Scientist: The target is a DUF551 domain-containing protein from Morganellaceae: MQGTNWVKVSEGLPKDYMVVLTKNNGAIVRAIFIHDEEKNPTFIHFSRNGKRRILGDVTEWYSPINARG

The starting antibody Fv, numbered sequentially along each chain, is: VH: QVQLVQSGAEVKKPGASVKVSCKASGYTDTRAYVHWVRQAPGQGLEWMGRIFILFEEIKYAPRLQDRVTMTRDTSTSTVYMELSSLRSEDTAVYYCARVDTLSKTLEWVWGQGTTVTVSS VL: DVVMTQSPLSLPVTLGQPASISCKSSQSLLRSDGKNSLNWFQQRPGQSPRRLIYKASNRISGVPDRFSGSGSGTDFTLKISRVEAEDVGVYYCMQNLQDPYTFGQGTRLEIK

Here is the predicted structure of the unmutated complex.
Amino acid sequence: MQGTNWVKVSEGLPKDYMVVLTKNNGAIVRAIFIHDEEKNPTFIHFSRNGKRRILGDVTEWYSPINARG
Amino acid sequence: QVQLVQSGAEVKKPGASVKVSCKASGYTDTRAYVHWVRQAPGQGLEWMGRIFILFEEIKYAPRLQDRVTMTRDTSTSTVYMELSSLRSEDTAVYYCARVDTLSKTLEWVWGQGTTVTVSS
Amino acid sequence: DVVMTQSPLSLPVTLGQPASISCKSSQSLLRSDGKNSLNWFQQRPGQSPRRLIYKASNRISGVPDRFSGSGSGTDFTLKISRVEAEDVGVYYCMQNLQDPYTFGQGTRLEIK
Repeated sequence: MQGTNWVKVSEGLPKDYMVVLTKNNGAIVRAIFIHDEEKNPTFIHFSRNGKRRILGDVTEWYSPINARG
Repeated sequence: QVQLVQSGAEVKKPGASVKVSCKASGYTDTRAYVHWVRQAPGQGLEWMGRIFILFEEIKYAPRLQDRVTMTRDTSTSTVYMELSSLRSEDTAVYYCARVDTLSKTLEWVWGQGTTVTVSS
Repeated sequence: DVVMTQSPLSLPVTLGQPASISCKSSQSLLRSDGKNSLNWFQQRPGQSPRRLIYKASNRISGVPDRFSGSGSGTDFTLKISRVEAEDVGVYYCMQNLQDPYTFGQGTRLEIK
């Protein structure tokens, strides 16, 4: 069961350098969040083969914050 | 204030490779983007790619992706751009430009440019 | 790739008079946050380029206020309210909404 804290990107963003789970085109993908060189929100995926890729279609991210403060 | 110093001019023959360095003066913060932009004689600017230094997240312009490699050496605050299989149309001034993500100014700080001449 | 088209390509201007440079993109540069990913660069003779304007209308710190950017979507304008001798050079628009980033062809501003 999951008491889930999925947050819509339109409603909130992680802090810079947080590692979060994301929903990306129906898949759950781990990413690190930053603000880029023009302060735009950016999710960067680290694949198992070491490639780094900006995720273009993130709709939600998992906030561990919680309910249990 | 950050300054970028690029390696010196190069003359190459077709088919060779060139590797241009871009060193940040005394600076070690890796939370920065470096772009590479080239300019052929009498022509406009062409974006070649960028690297986010901290994560080594790299994007190449598709037109060059088979021939360009960008790397970093964080211990020397230096990024590199290598272009292989050189052709005469690669003759250009090659610039690096840096933007720190923590900067409030959003200024692109440019190197002085490196002239690469490809001739037979 | 997003094609950026500048006009005019050559712009002779009398000192003290205004100048205006147009840039059109083949696709909208409007982001979901309502900002446009459009930049203006200046390259003085013999120098590296310098960013003047980002997100269509925001001046970089240290850029004189006689430079202003405007426009949205596909149509953008750089204006210089009173041209000075130091403004001679080539001006480029650039989009950074999509990779690869692409520049316009450049507009050469000269004092006549």

Colleague: All structures and outcomes here are computed predictions, untested by experiment.

Scientist: What does light R31L do in the first round?

Colleague: It is predicted to impair binding severely. The arginine hydrogen-bonds to target N40, and with leucine the antibody cannot be placed reliably. This spot may need a polar or positively charged side chain.

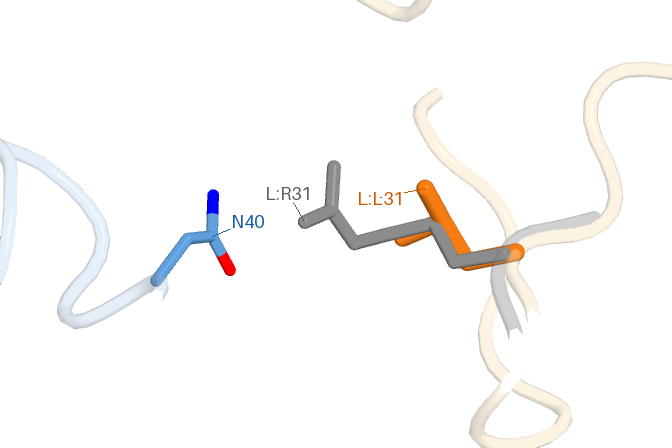
Light R31L overlaid on the earlier pose, with the old side chain gray, the new one orange and target N40 blue. Throughout, dashed lines are the polar contacts of just the one model drawn; the discussion ignores those that don't recur across predictions.

Scientist: Back on the starting design, what about heavy Y33R?

Colleague: The modelled interaction gets weaker. Tyrosine rests against target D36 and E37, and arginine forms salt bridges with both. But the pose shifts, and despite some new contacts, heavy H35 loses target E37 and heavy F52 loses target I34. Pairing charges apparently doesn't repay that disruption.

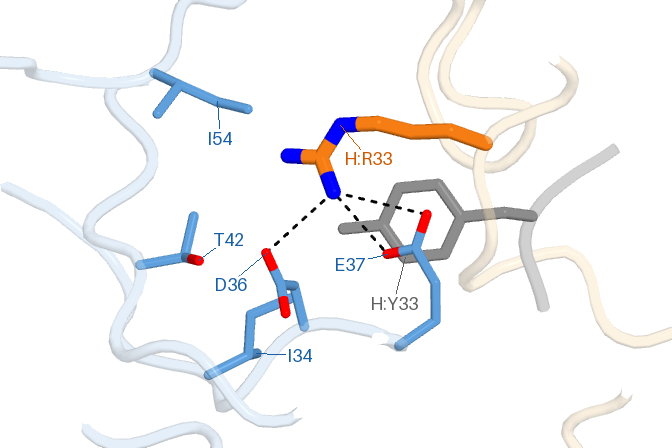
Heavy Y33R near target I34, D36 and E37.

Scientist: And heavy Y33W/L102F with light Y101I?

Colleague: That variant is predicted to bind far more weakly, and its pose is uncertain. Tryptophan may crowd target D36 and E37, while isoleucine cannot supply light Y101's hydrogen bond to E37. Heavy L102 only grazes target K39, but the substitutions can't be judged separately.

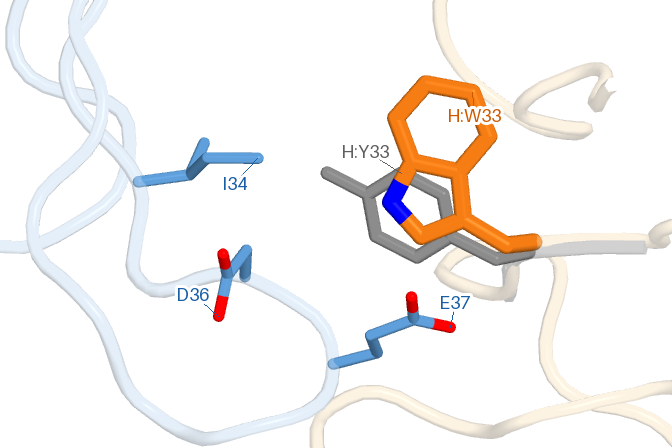
Heavy Y33W overlaid on the earlier pose, beside target I34, D36 and E37.

Scientist: How does heavy F55M/E56R/L106K fare?

Colleague: Predicted binding is much weaker, with no dependable pose. Heavy F55 normally nestles among target Y17, I32, I44 and F46, a hydrophobic patch that methionine may fill less well. The new positive charges could also repel target R52 and K39.

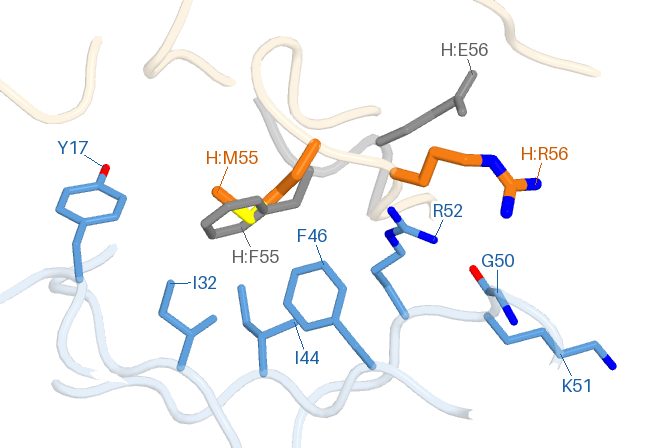
Heavy F55M/E56R overlaid on the earlier pose, with target Y17, I32, I44, F46 and R52.

Scientist: What happens with heavy R31K?

Colleague: Predicted binding is essentially unchanged. Both side chains lie against target Y17, and either long, flexible chain can presumably cover the ring. The working design keeps arginine.

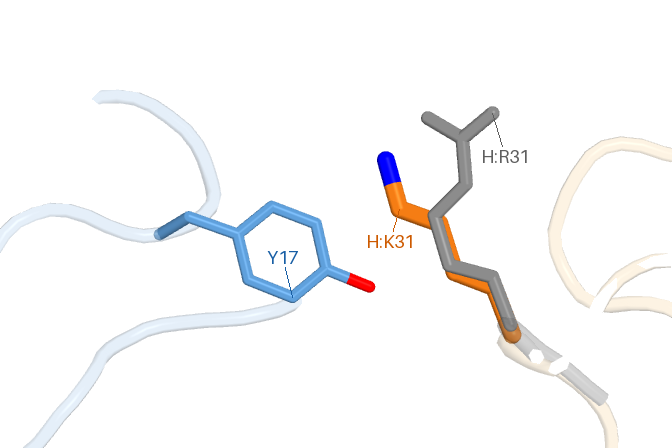
Heavy R31K beside target Y17.

Scientist: And heavy L106Y?

Colleague: It is predicted to improve binding, and it enters the working design. Like leucine, tyrosine sits against target E38 and K39. Its broad ring and hydroxyl may better suit their carbon stems and charged ends. The gain comes even though light K55 loses its hydrogen bond to target N40.

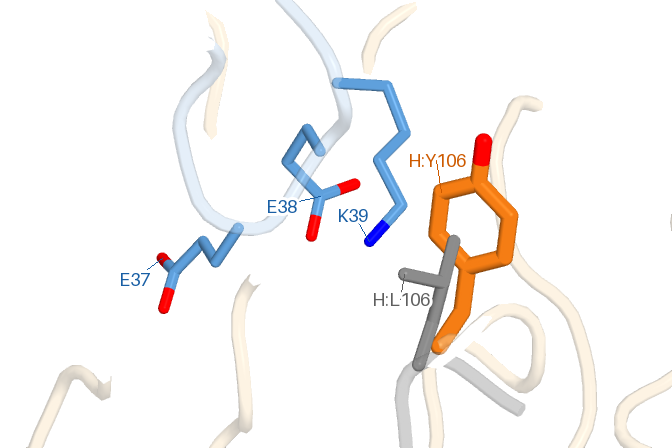
Heavy L106Y with target E37, E38 and K39.

Scientist: From there, what does heavy L54K/T101Q/K104D do?

Colleague: The modelled interaction gets stronger, and all three substitutions are kept. Heavy T101 leans on target D36, whereas the longer glutamine lies against target Y17 and hydrogen-bonds to it, to target D16 and to the backbone of target H35. Its own backbone still bonds to target K39.

Heavy K54 retains leucine's contact with target Y17, heavy D104 comes just within reach of target K39, and light R31 loses some packing against target N40. Glutamine's new bonds are a plausible explanation, though this round doesn't isolate them.

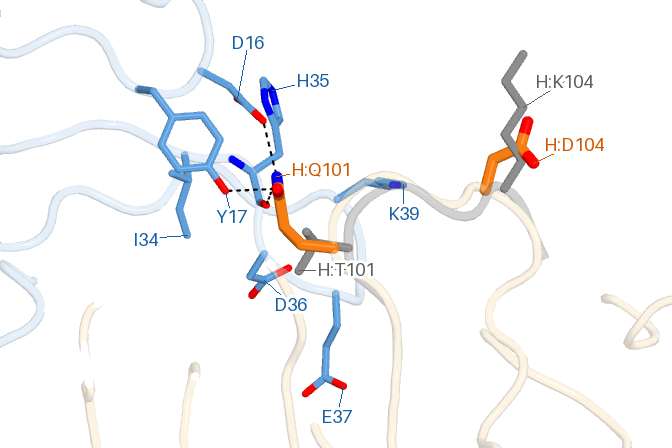
Heavy T101Q/K104D with target D16, Y17, H35, D36 and K39.

Scientist: What about heavy E56D/Q101T/Y106G?

Colleague: It is predicted to impair binding greatly. Threonine keeps only the backbone bond to target K39, and glycine has no side chain to lay against target E38 and K39. Those losses probably matter more than heavy position 56, which skims target R52 either way.

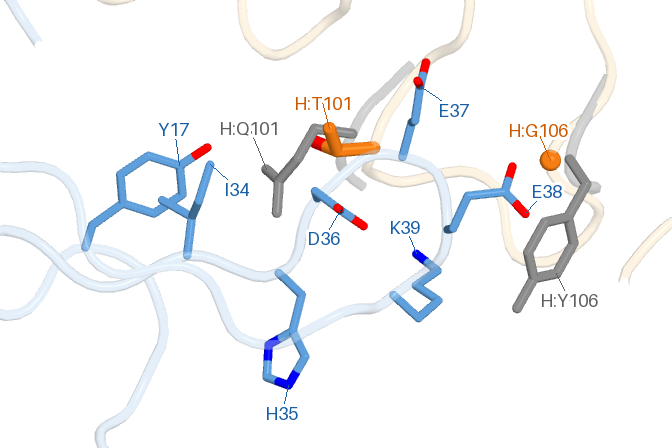
Heavy Q101T/Y106G with target Y17, H35, E38 and K39.

Scientist: How does heavy R31W compare with the working design?

Colleague: It is predicted to bind much more weakly, and no trustworthy pose emerges. Arginine and lysine both fit against target Y17, so the rigid, bulky indole may be the wrong shape, or the positive charge may matter.

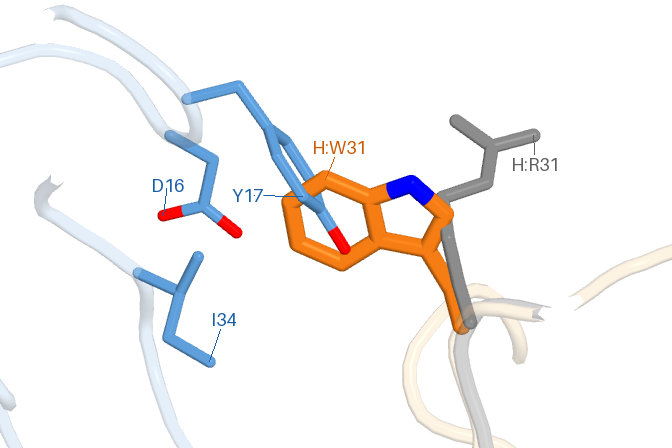
Heavy R31W overlaid on the earlier pose, near target D16, Y17 and I34.

Scientist: And heavy R50Y with light R31L/K55N?

Colleague: The modelled interaction gets far weaker, leaving the placement unresolved. In the working design, light R31 hydrogen-bonds to target N40 and light K55 to the backbone of target E38, while heavy R50 only brushes target E37 and I54. Light R31L is very damaging alone in the first round, so this says little about the other two.

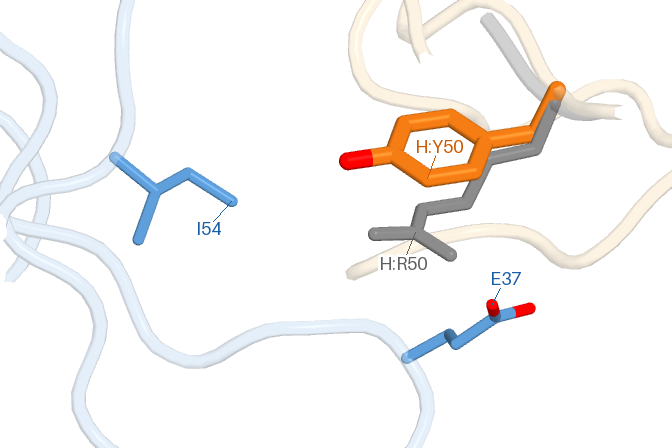
Heavy R50Y overlaid on the earlier pose, with target E37 and I54.

Scientist: What does heavy Y106Q do?

Colleague: Predicted binding falls sharply, and the pose is unreliable. Since leucine and tyrosine both settle against target E38 and K39, this position probably needs a substantial nonpolar surface, which glutamine lacks.

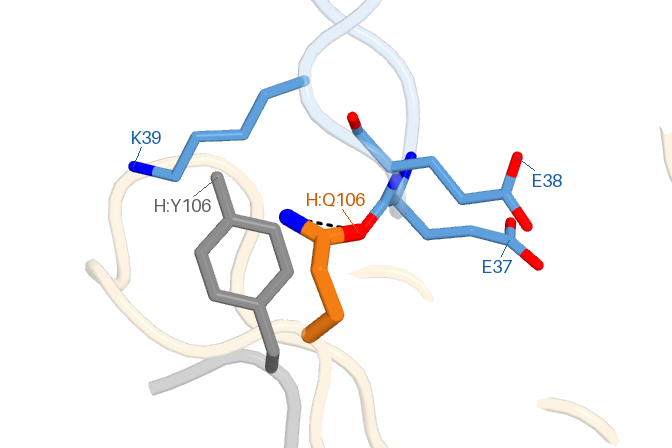
Heavy Y106Q beside target E37, E38 and K39.

Scientist: What comes of heavy Y33L/F55N/D104A?

Colleague: It is predicted to bind far more weakly, in a different pose. Heavy position 33 moves from target D36 and E37 to N40, heavy 55 leaves the hydrophobic patch for target V9, and heavy 104 loses its faint contact with target K39. Removing both aromatic rings may leave too little to hold the original orientation.

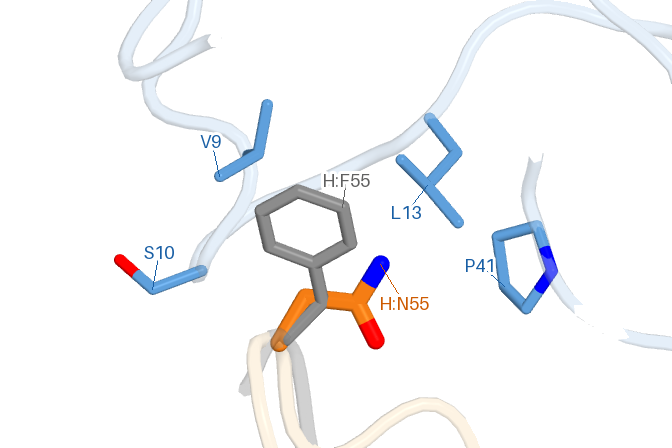
Heavy F55N with the old binder overlaid on the new pose, near target V9, S10, L13 and P41.

Scientist: And heavy F55E with light K55N/N96H?

Colleague: Together they are predicted to impair binding severely, with no clear binding arrangement. Glutamate would put a charge into the hydrophobic patch, which is usually costly. The light substitutions also replace residues that hydrogen-bond to target E38, so the damage could come from either chain.

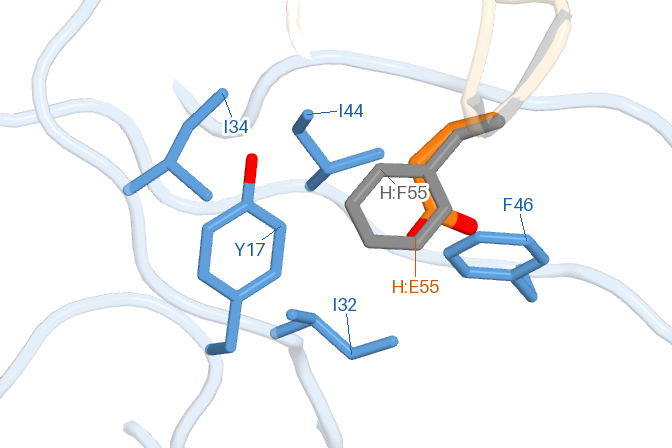
Heavy F55E overlaid on the earlier pose, among target Y17, I32, I34, I44 and F46.

Scientist: How about heavy Y33D/H35A with light Y101Q?

Colleague: The modelled interaction gets much weaker. The antibody adopts another pose, where none of the new residues holds a lasting contact. In the working design all three meet target E37: heavy Y33 by packing, heavy H35 by packing and a hydrogen bond, and light Y101 by now only marginally. Removing that bond and adding a nearby negative charge probably makes a poor site for glutamate.

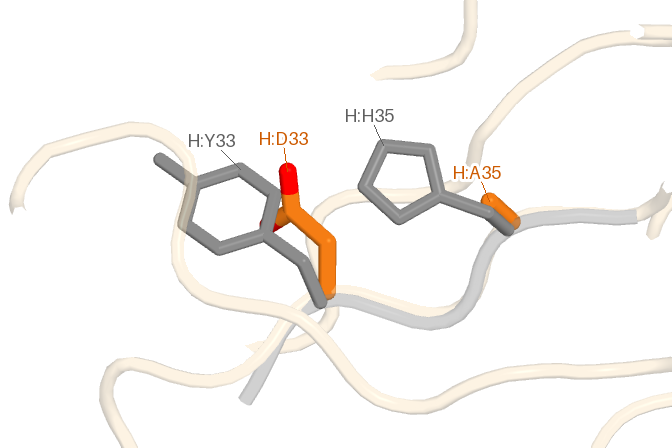
Heavy Y33D/H35A with the old binder overlaid on the new pose and no target residue close enough to draw.

Scientist: What about heavy L102Q with light R31K/D99A?

Colleague: That combination is predicted to bind more tightly and becomes the working design. Heavy position 102 trades a glancing contact with target K39 for one with target Y17. Light K31 merely brushes target N40, without arginine's hydrogen bond, and light position 99 has no persistent contact before or after. These contacts don't explain the gain, but they suggest that the bond to N40 is dispensable.

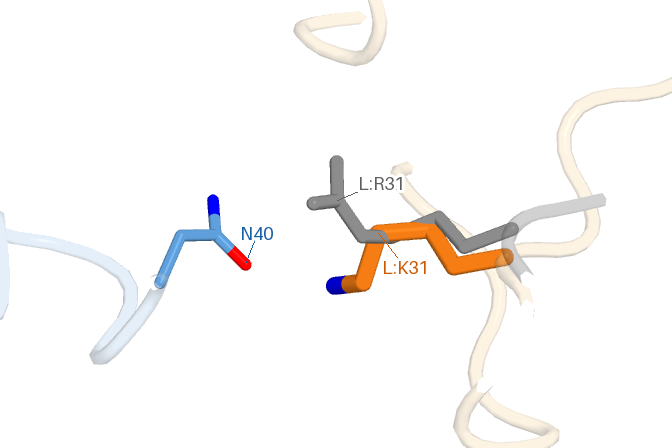
Light R31K beside target N40.

Scientist: And heavy Y33F/K54F/Q101T?

Colleague: It is predicted to impair binding, so the working design stands. Both phenylalanines preserve the earlier packing, heavy 33 against target D36 and E37 and heavy 54 against target Y17. Threonine also rests against D36 and E37, but gives up glutamine's bonds to target D16, Y17 and H35. Elsewhere, heavy F52 gains target I44, and heavy H35 loses packing against target E37. The missing glutamine bonds are a likely cause, though the substitutions aren't separated.

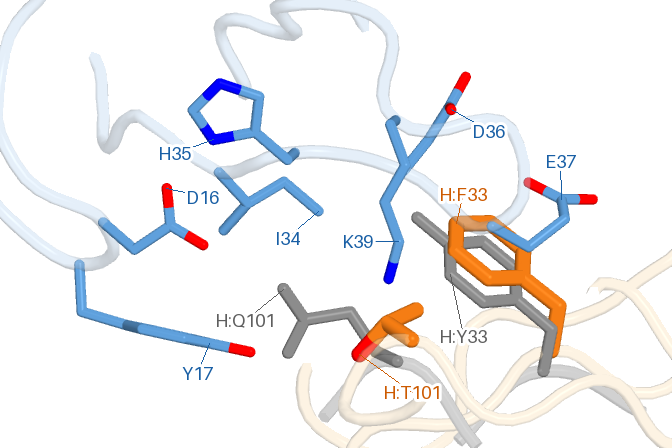
Heavy Y33F/Q101T with target D16, Y17, H35, D36 and E37.

Scientist: Which design is best overall?

Colleague: The one carrying heavy L54K/T101Q/L102Q/K104D/L106Y and light R31K/D99A. It is predicted to bind far more tightly than the start, with a confidently modelled interface in which heavy D104 forms a salt bridge to target K39. Its sequence is: VH: QVQLVQSGAEVKKPGASVKVSCKASGYTDTRAYVHWVRQAPGQGLEWMGRIFIKFEEIKYAPRLQDRVTMTRDTSTSTVYMELSSLRSEDTAVYYCARVDQQSDTYEWVWGQGTTVTVSS VL: DVVMTQSPLSLPVTLGQPASISCKSSQSLLKSDGKNSLNWFQQRPGQSPRRLIYKASNRISGVPDRFSGSGSGTDFTLKISRVEAEDVGVYYCMQNLQAPYTFGQGTRLEIK

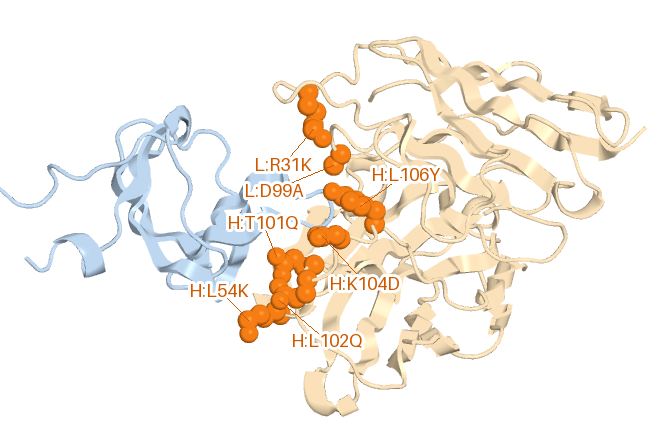
The whole final complex, with the target pale blue, the binder pale orange and side chains that differ from the start as orange spheres.

Scientist: So what does this target want from a binder?

Colleague: The predictions favor covering its hydrophobic patch with phenylalanine at heavy 55, alongside heavy F52 on target I34. Around target Y17, they favor arginine or lysine at heavy 31 and, judging from combined substitutions, glutamine's reach and hydrogen bonding at heavy 101.

Along the charged stretch from target D36 to K39, they favor tyrosines at heavy 33 and 106 for packing, supported by polar partners. Heavy H35 holds target E37, light R51, K55 and N96 hold target E38, and heavy D104 and the backbone of heavy 101 and 103 hold target K39. Near target N40, light 31 appears to suit a long, positively charged side chain.

Single substitutions predicted to weaken binding, and so best avoided, are light R31L and heavy R31W, Y33R and Y106Q. Combined rounds also argue, less directly, against removing the ring at heavy 55 or stripping away the partners of target E37 and E38.